User: What is the target, and where is the site?

Advisor: It is a DUF2203 domain-containing protein from Chloroflexota. The site spans helical surfaces and neighbouring strands and loops. All structures and binding effects here are computed, not measured.

User: Here is the target sequence: MAKIFFTLEEAQGYINWLEEEFGAIQSLQNKINELDEKIQKVESGISLNGGGPISEQISNYSNERDDIFRLVEEKIDSIHQRGILVKSIEHALVDFPSILENKEIYLCWHGGEDEILYWHEVDVGFSGRRPL

The starting minibinder, our first baseline, is: MKITLRLSEDNAKEFERKRKEDPDYDYFLGDKVKIRRDGNEVILEGEDEDVLKAKRNLMIFLRLR

Computed backbone of the complex, before any changes:
Amino acid sequence: MAKIFFTLEEAQGYINWLEEEFGAIQSLQNKINELDEKIQKVESGISLNGGGPISEQISNYSNERDDIFRLVEEKIDSIHQRGILVKSIEHALVDFPSILENKEIYLCWHGGEDEILYWHEVDVGFSGRRPL
Amino acid sequence: MKITLRLSEDNAKEFERKRKEDPDYDYFLGDKVKIRRDGNEVILEGEDEDVLKAKRNLMIFLRLR
């Protein structure tokens, strides 16, 4: 088996780390939203005076936002490299590949849950998750 | 709001692959957003805040910049 499969106990061991990682990701996304708002406000005002420093402001905000996108991507990559599948950033939703009765399943967790309590078949998804 | 994102051929193939393989892929992009594909274009339609979130998620998961 070349794929990483988690036992429930192994997956539970990641919950605190995932809470920290998704907390940081949420912080970064809030900064992206703030920068998008700043860009939109500057763009709305451009027609009053035109050109110059406003153009540089948008460029600077855009560059900062792109750097923050890169930080989010790095954190998502870190989770994926451990074999954990990120399914939703906004809900802090992840699946851990696991095996139940010789079949691949996903152990399912989202932010705010103190432990992993649910699973689903690989082809079913979050909406069909069942209690363990 | 309605926006259109033009994807490279490689990114459009990856988008379509993920939609086929993951039953929740559209939900993960944005469950309040209408998502359509027309060739190499992805069209997002919905409330402004929801569309901007979906755009951000797509940019992150496909590494668009």

Should the binder replacements I60M and R63S make it bind worse?

Advisor: Yes, it is predicted to bind worse. In the binder's third helix, Ile60 packs against target Phe69, Val72 and Ile89, and Arg63 pairs with target Asp77. The candidate has no reliable pose, and either replacement could be responsible.

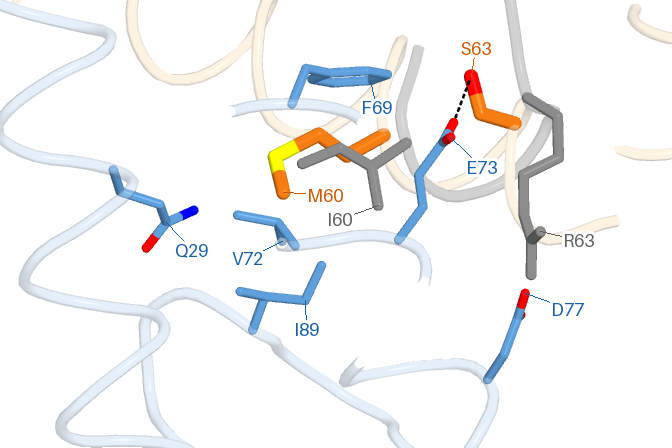
I60M and R63S near target Phe69, Val72, Glu73 and Asp77, with old side chains gray, new ones orange and target residues blue. Dashes in these pictures mark polar contacts in a single prediction; the text goes by what most predictions agree on, which may be fewer bonds.

User: What is the effect of R56K?

Advisor: Neutral, by prediction. Binder Arg56 lies against target Ile32 and Phe69 and hydrogen-bonds to Asn33. Lysine keeps the charge, but its contacts are uncertain, and the baseline stays.

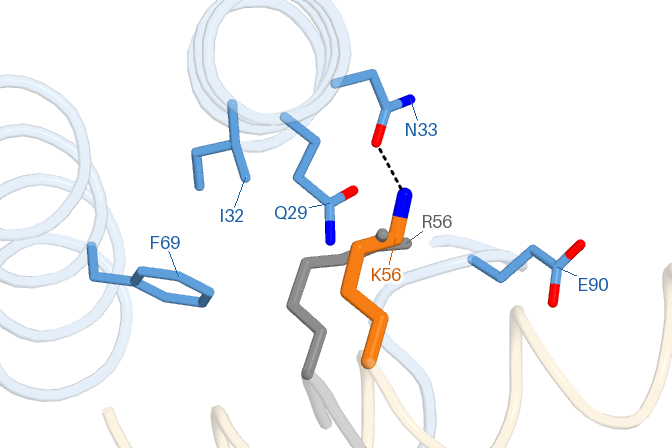
R56K near target Ile32, Asn33 and Phe69.

User: Should we expect F61L with R63K to improve the binder?

Advisor: No, expect no meaningful change. Binder Leu61 keeps target Ile89 but loses Val86, while Lys63 keeps the salt bridge to target Asp77 but leaves Glu73. Neither is carried forward.

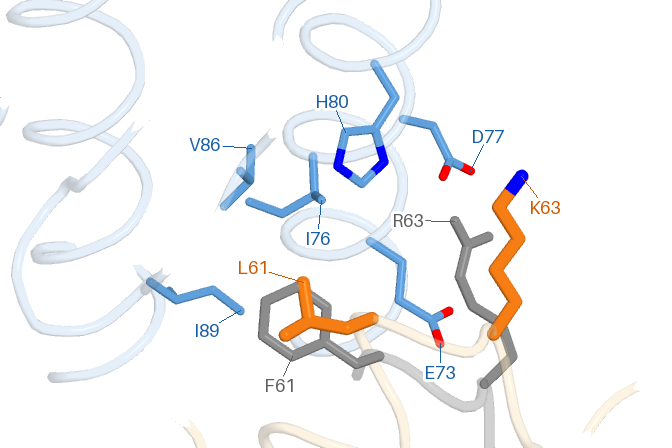
F61L and R63K near target Glu73, Asp77, Val86 and Ile89.

User: True or false: with L52K and K53Q, it binds less well than the baseline.

Advisor: False; predicted binding improves, and both enter the baseline. In the third helix, position 52 makes no lasting contact either way, while Gln53 rests against target Glu90, which lysine only grazes. That closer fit may help, but neither replacement is tested alone.

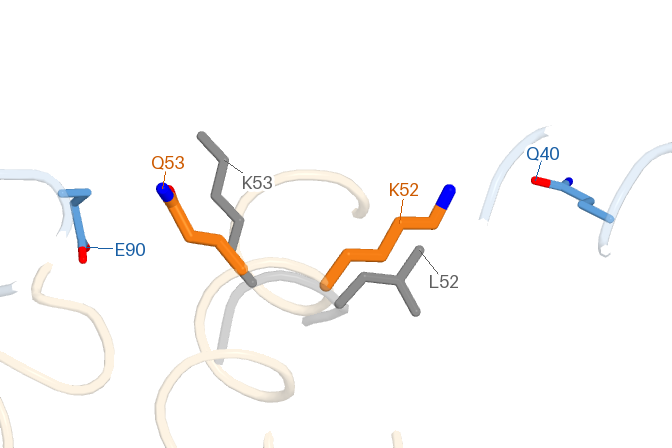
L52K and K53Q with target Gln40 and Glu90.

User: Does L5V disrupt association?

Advisor: No, modelled association is unaffected. Neither side chain on this first binder strand engages the target. Binder Arg63 gains a salt bridge to target Glu73, without evident benefit.

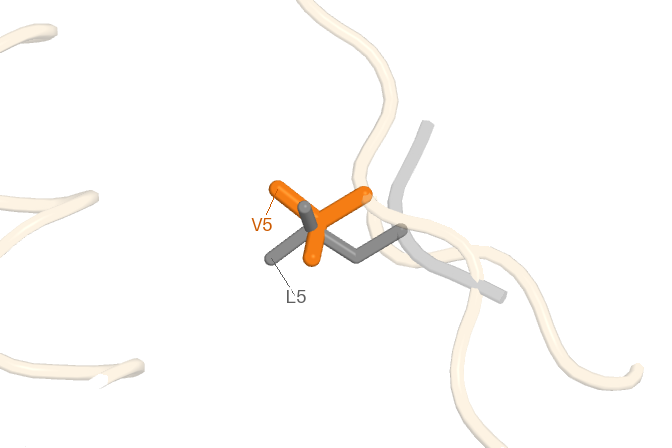
L5V, with no target residue close enough to draw.

User: Should D10E bind worse than the baseline?

Advisor: No, about the same is predicted. This position in the binder's first helix keeps its charge and stays off the interface.

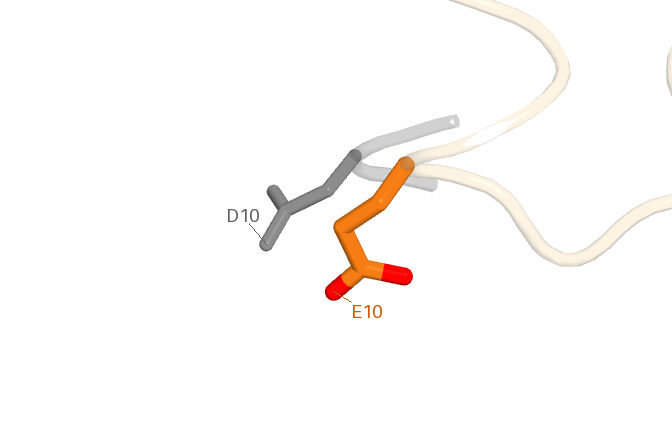
D10E, with no target residue nearby.

User: What is the effect of R17K?

Advisor: Neutral in the model. This is another charge-preserving replacement in the first helix, without steady target contact. The baseline still stands.

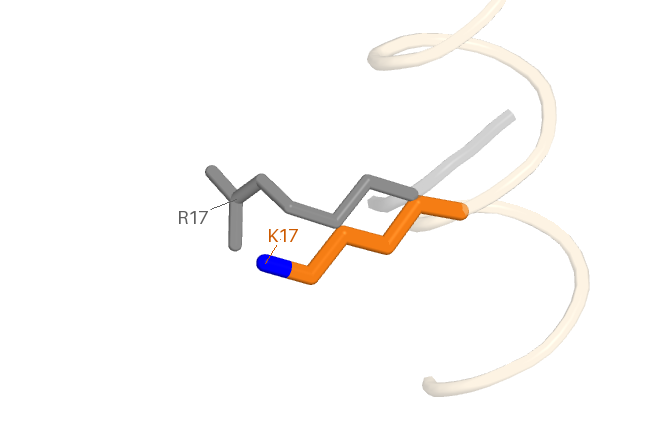
R17K, with no target residue in range.

User: Would D31N with R63Y improve it?

Advisor: No, expect a decline. Binder loop residue Asp31 only brushes target His91, whereas Arg63 pairs with target Asp77. Tyrosine cannot form that salt bridge, a plausible cost, but the pose is uncertain and the replacements are not separated.

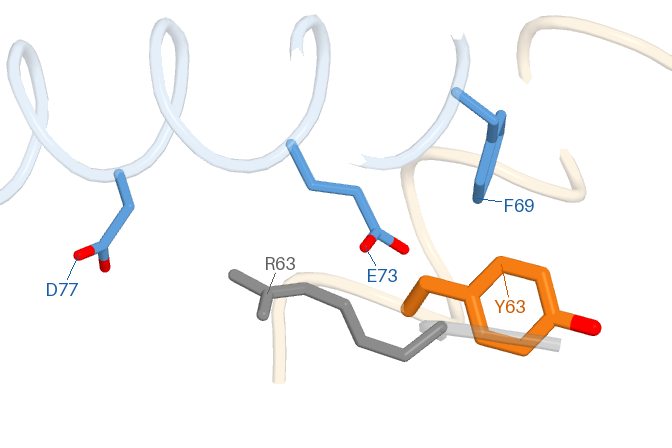
R63Y near target Phe69, Glu73 and Asp77.

User: True or false: Q53Y binds less well than the baseline.

Advisor: True, according to the prediction. Binder Gln53 sits against target Glu90, and the candidate has no dependable pose. A bulky ring may fit this polar spot poorly.

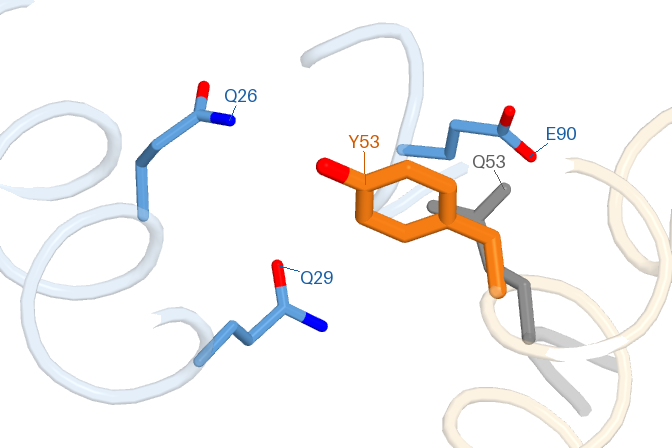
Q53Y near target Gln26, Gln29 and Glu90.

User: Does E14K disrupt association?

Advisor: No, predicted association is greatly promoted, making this the baseline. Neither side chain in the first helix holds the target. Binder Arg63 gains a bridge to target Glu73, but that also happens with L5V, so the contacts do not explain the gain.

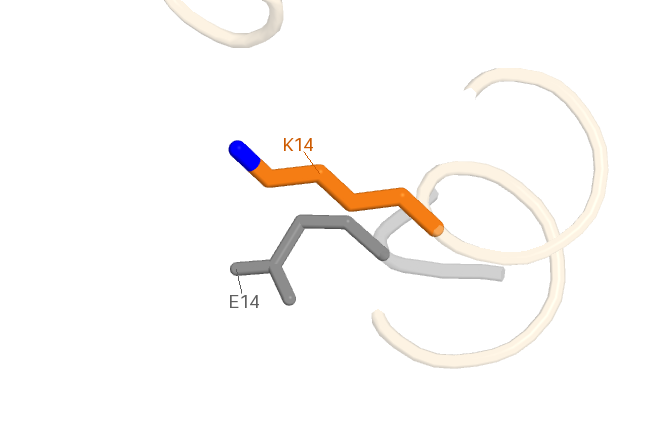
E14K, with no target residue close enough to draw.

User: Should F28L with L64I bind worse?

Advisor: Yes, worse is predicted. In the binder's second helix, Phe28 packs against target Lys87 and Ile89; leucine reaches Val86 and Lys87 instead. Position 64 loses its faint touch on target Glu73. Binder Ile60 also leaves target Ile89, so poorer packing there may matter.

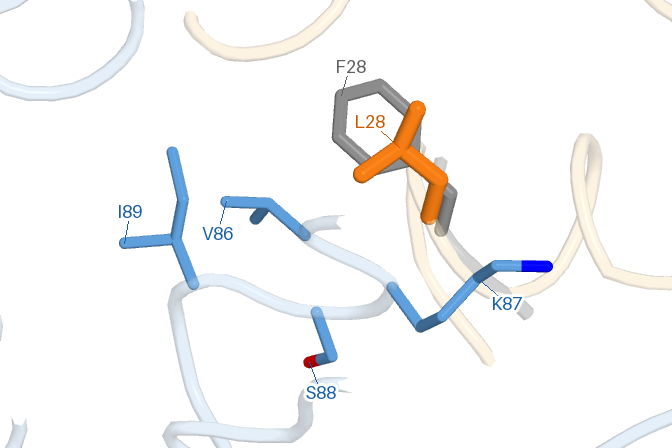
F28L near target Val86, Lys87, Ser88 and Ile89.

User: What is the effect of M59I?

Advisor: Negative, as computed. Both side chains in the third helix contact target Phe69, so the contacts give no clear reason. Flexible methionine may fit the ring better than branched isoleucine.

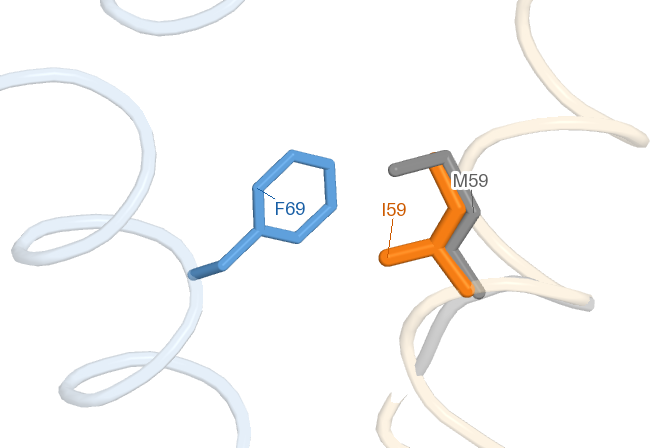
M59I beside target Phe69.

User: Should E49S improve the binder?

Advisor: No, expect a decline. Position 49 makes no steady target contact, but further along the same helix, binder Gln53, Ile60 and Arg63 lose packing on target Glu90, Val72 and Glu73, respectively. The helix may sit less well, despite a new bridge from binder Arg56 to target Asp36.

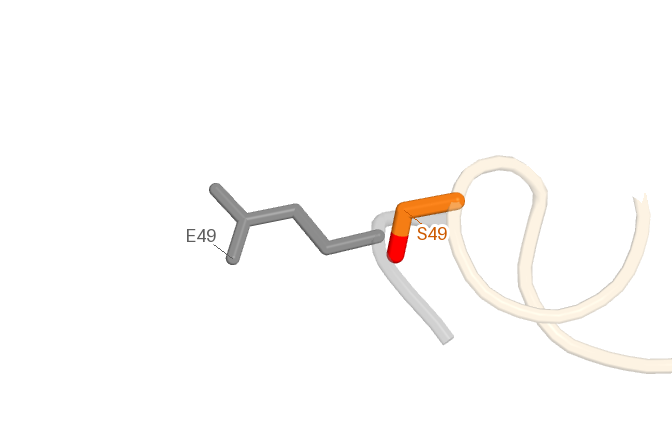
E49S, with no target residue nearby.

User: True or false: with R63K alone, it binds less well.

Advisor: True, predicted binding falls. Binder Arg63 bridges target Glu73 and Asp77, while lysine keeps only Asp77. Arginine's broader charged group probably serves Glu73 better. The earlier neutral result includes F61L and uses a baseline lacking the Glu73 bridge.

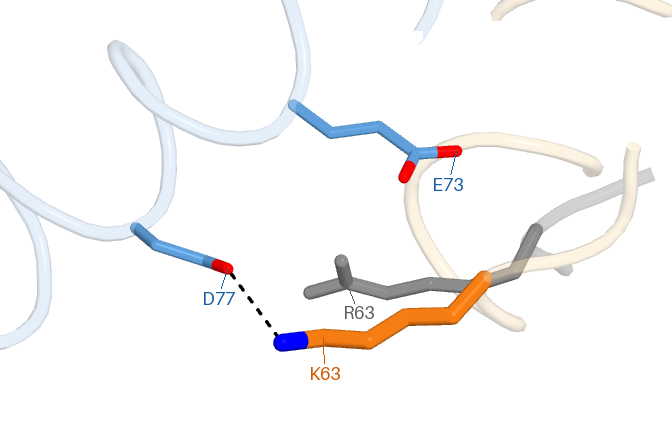
R63K near target Glu73 and Asp77.

User: Does F28L alone disrupt association?

Advisor: Yes, modelled association weakens. Binder Leu28 again trades target Ile89 for Val86, and a new backbone hydrogen bond with target Lys87 does not compensate. This replacement is thus unfavorable without L64I, suggesting the larger ring fills the space better.

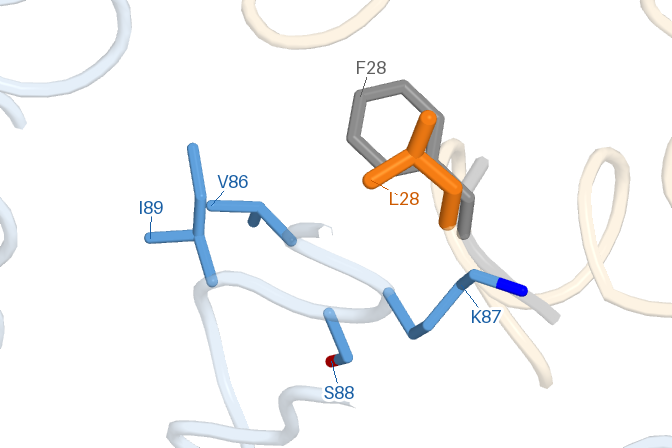
F28L near target Val86, Lys87, Ser88 and Ile89.

User: Should D22Y with I35A bind worse?

Advisor: Yes, far worse by prediction, with no reliable pose. Tyrosine removes the charge that pairs binder loop residue Asp22 with target Lys87. Binder Ile35, on the second strand, is off the interface, but alanine could loosen the fold. Either or both may be responsible.

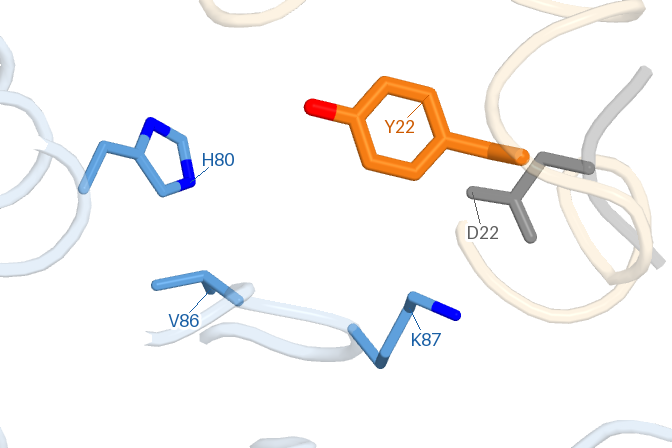
D22Y laid onto the earlier design's pose, near target His80, Val86 and Lys87.

User: What is the effect of Y25F?

Advisor: Positive in the prediction, so it joins the baseline. Neither ring in the second helix steadily contacts the target, but binder Asp22 now also packs against target Lys87. Removing the hydroxyl may help indirectly.

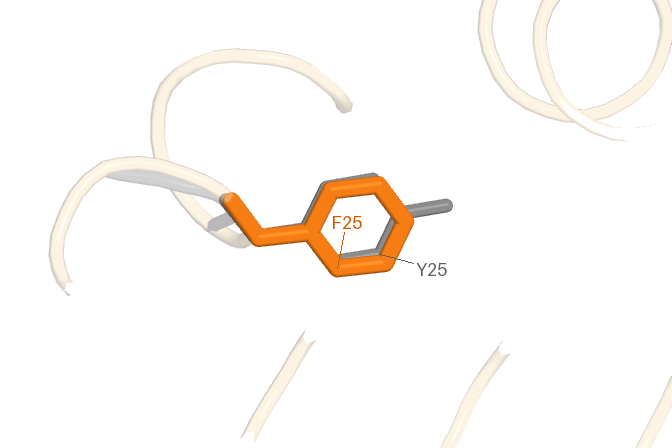
Y25F, with no target residue in range.

User: Should R65S improve the binder?

Advisor: Yes, improvement is expected, and it is kept. The binder's terminal Arg65 touches target Asp66 and bridges Glu73, but sits near the like-charged Arg70. Serine drops these contacts. Binder Ile60 and Leu64 gain target Ile76, though Ile60 leaves Val72 and Arg63 loses its Asp77 bridge. Less repulsion and new packing may outweigh the losses.

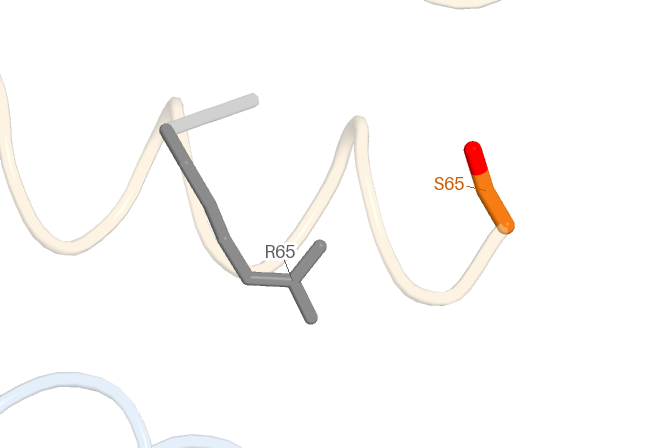
R65S with the old binder laid onto the new pose, and no target residue close enough to draw.

User: Which design is best overall?

Advisor: The one carrying E14K, Y25F, L52K, K53Q and R65S, predicted to bind far better than the start, with a confidently modelled interface: MKITLRLSEDNAKKFERKRKEDPDFDYFLGDKVKIRRDGNEVILEGEDEDVKQAKRNLMIFLRLS

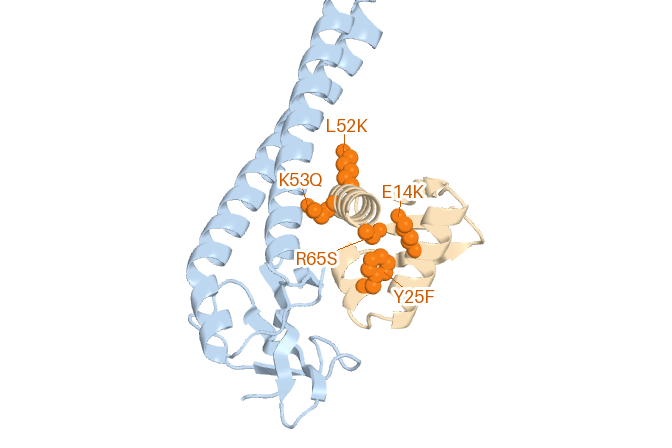
The final complex, with the target pale blue, the binder pale orange and side chains that differ from the start as orange spheres.

User: What does this target want from a binder?

Advisor: The predictions favor nonpolar packing bordered by complementary charges. Binder Arg56, Met59 and Ile60 cover target Phe69, with Ile60 and Leu64 against Ile76. Binder Phe28 fits target Val86, Lys87 and Ile89, and Tyr27 lies against target His91, Leu93 and Phe126.

Around these, binder Asp22 and Asp24 pair with target Lys87, Arg63 pairs with target Glu73, and polar Gln53 and Asn57 hydrogen-bond to target Gln29 and Glu90, respectively. Several of these positions are never varied alone, so their roles are inferred from the structure. Without steady contact, binder Lys14, Glu49, Phe25 and Ser65 are also favored over the alternatives tried.

The predictions argue against leucine at binder position 28, tyrosine at 53, isoleucine at 59, lysine at 63 and a terminal arginine near target Arg70. Removing the charge at binder position 22 or 63 also looks risky, though that evidence comes only from paired replacements.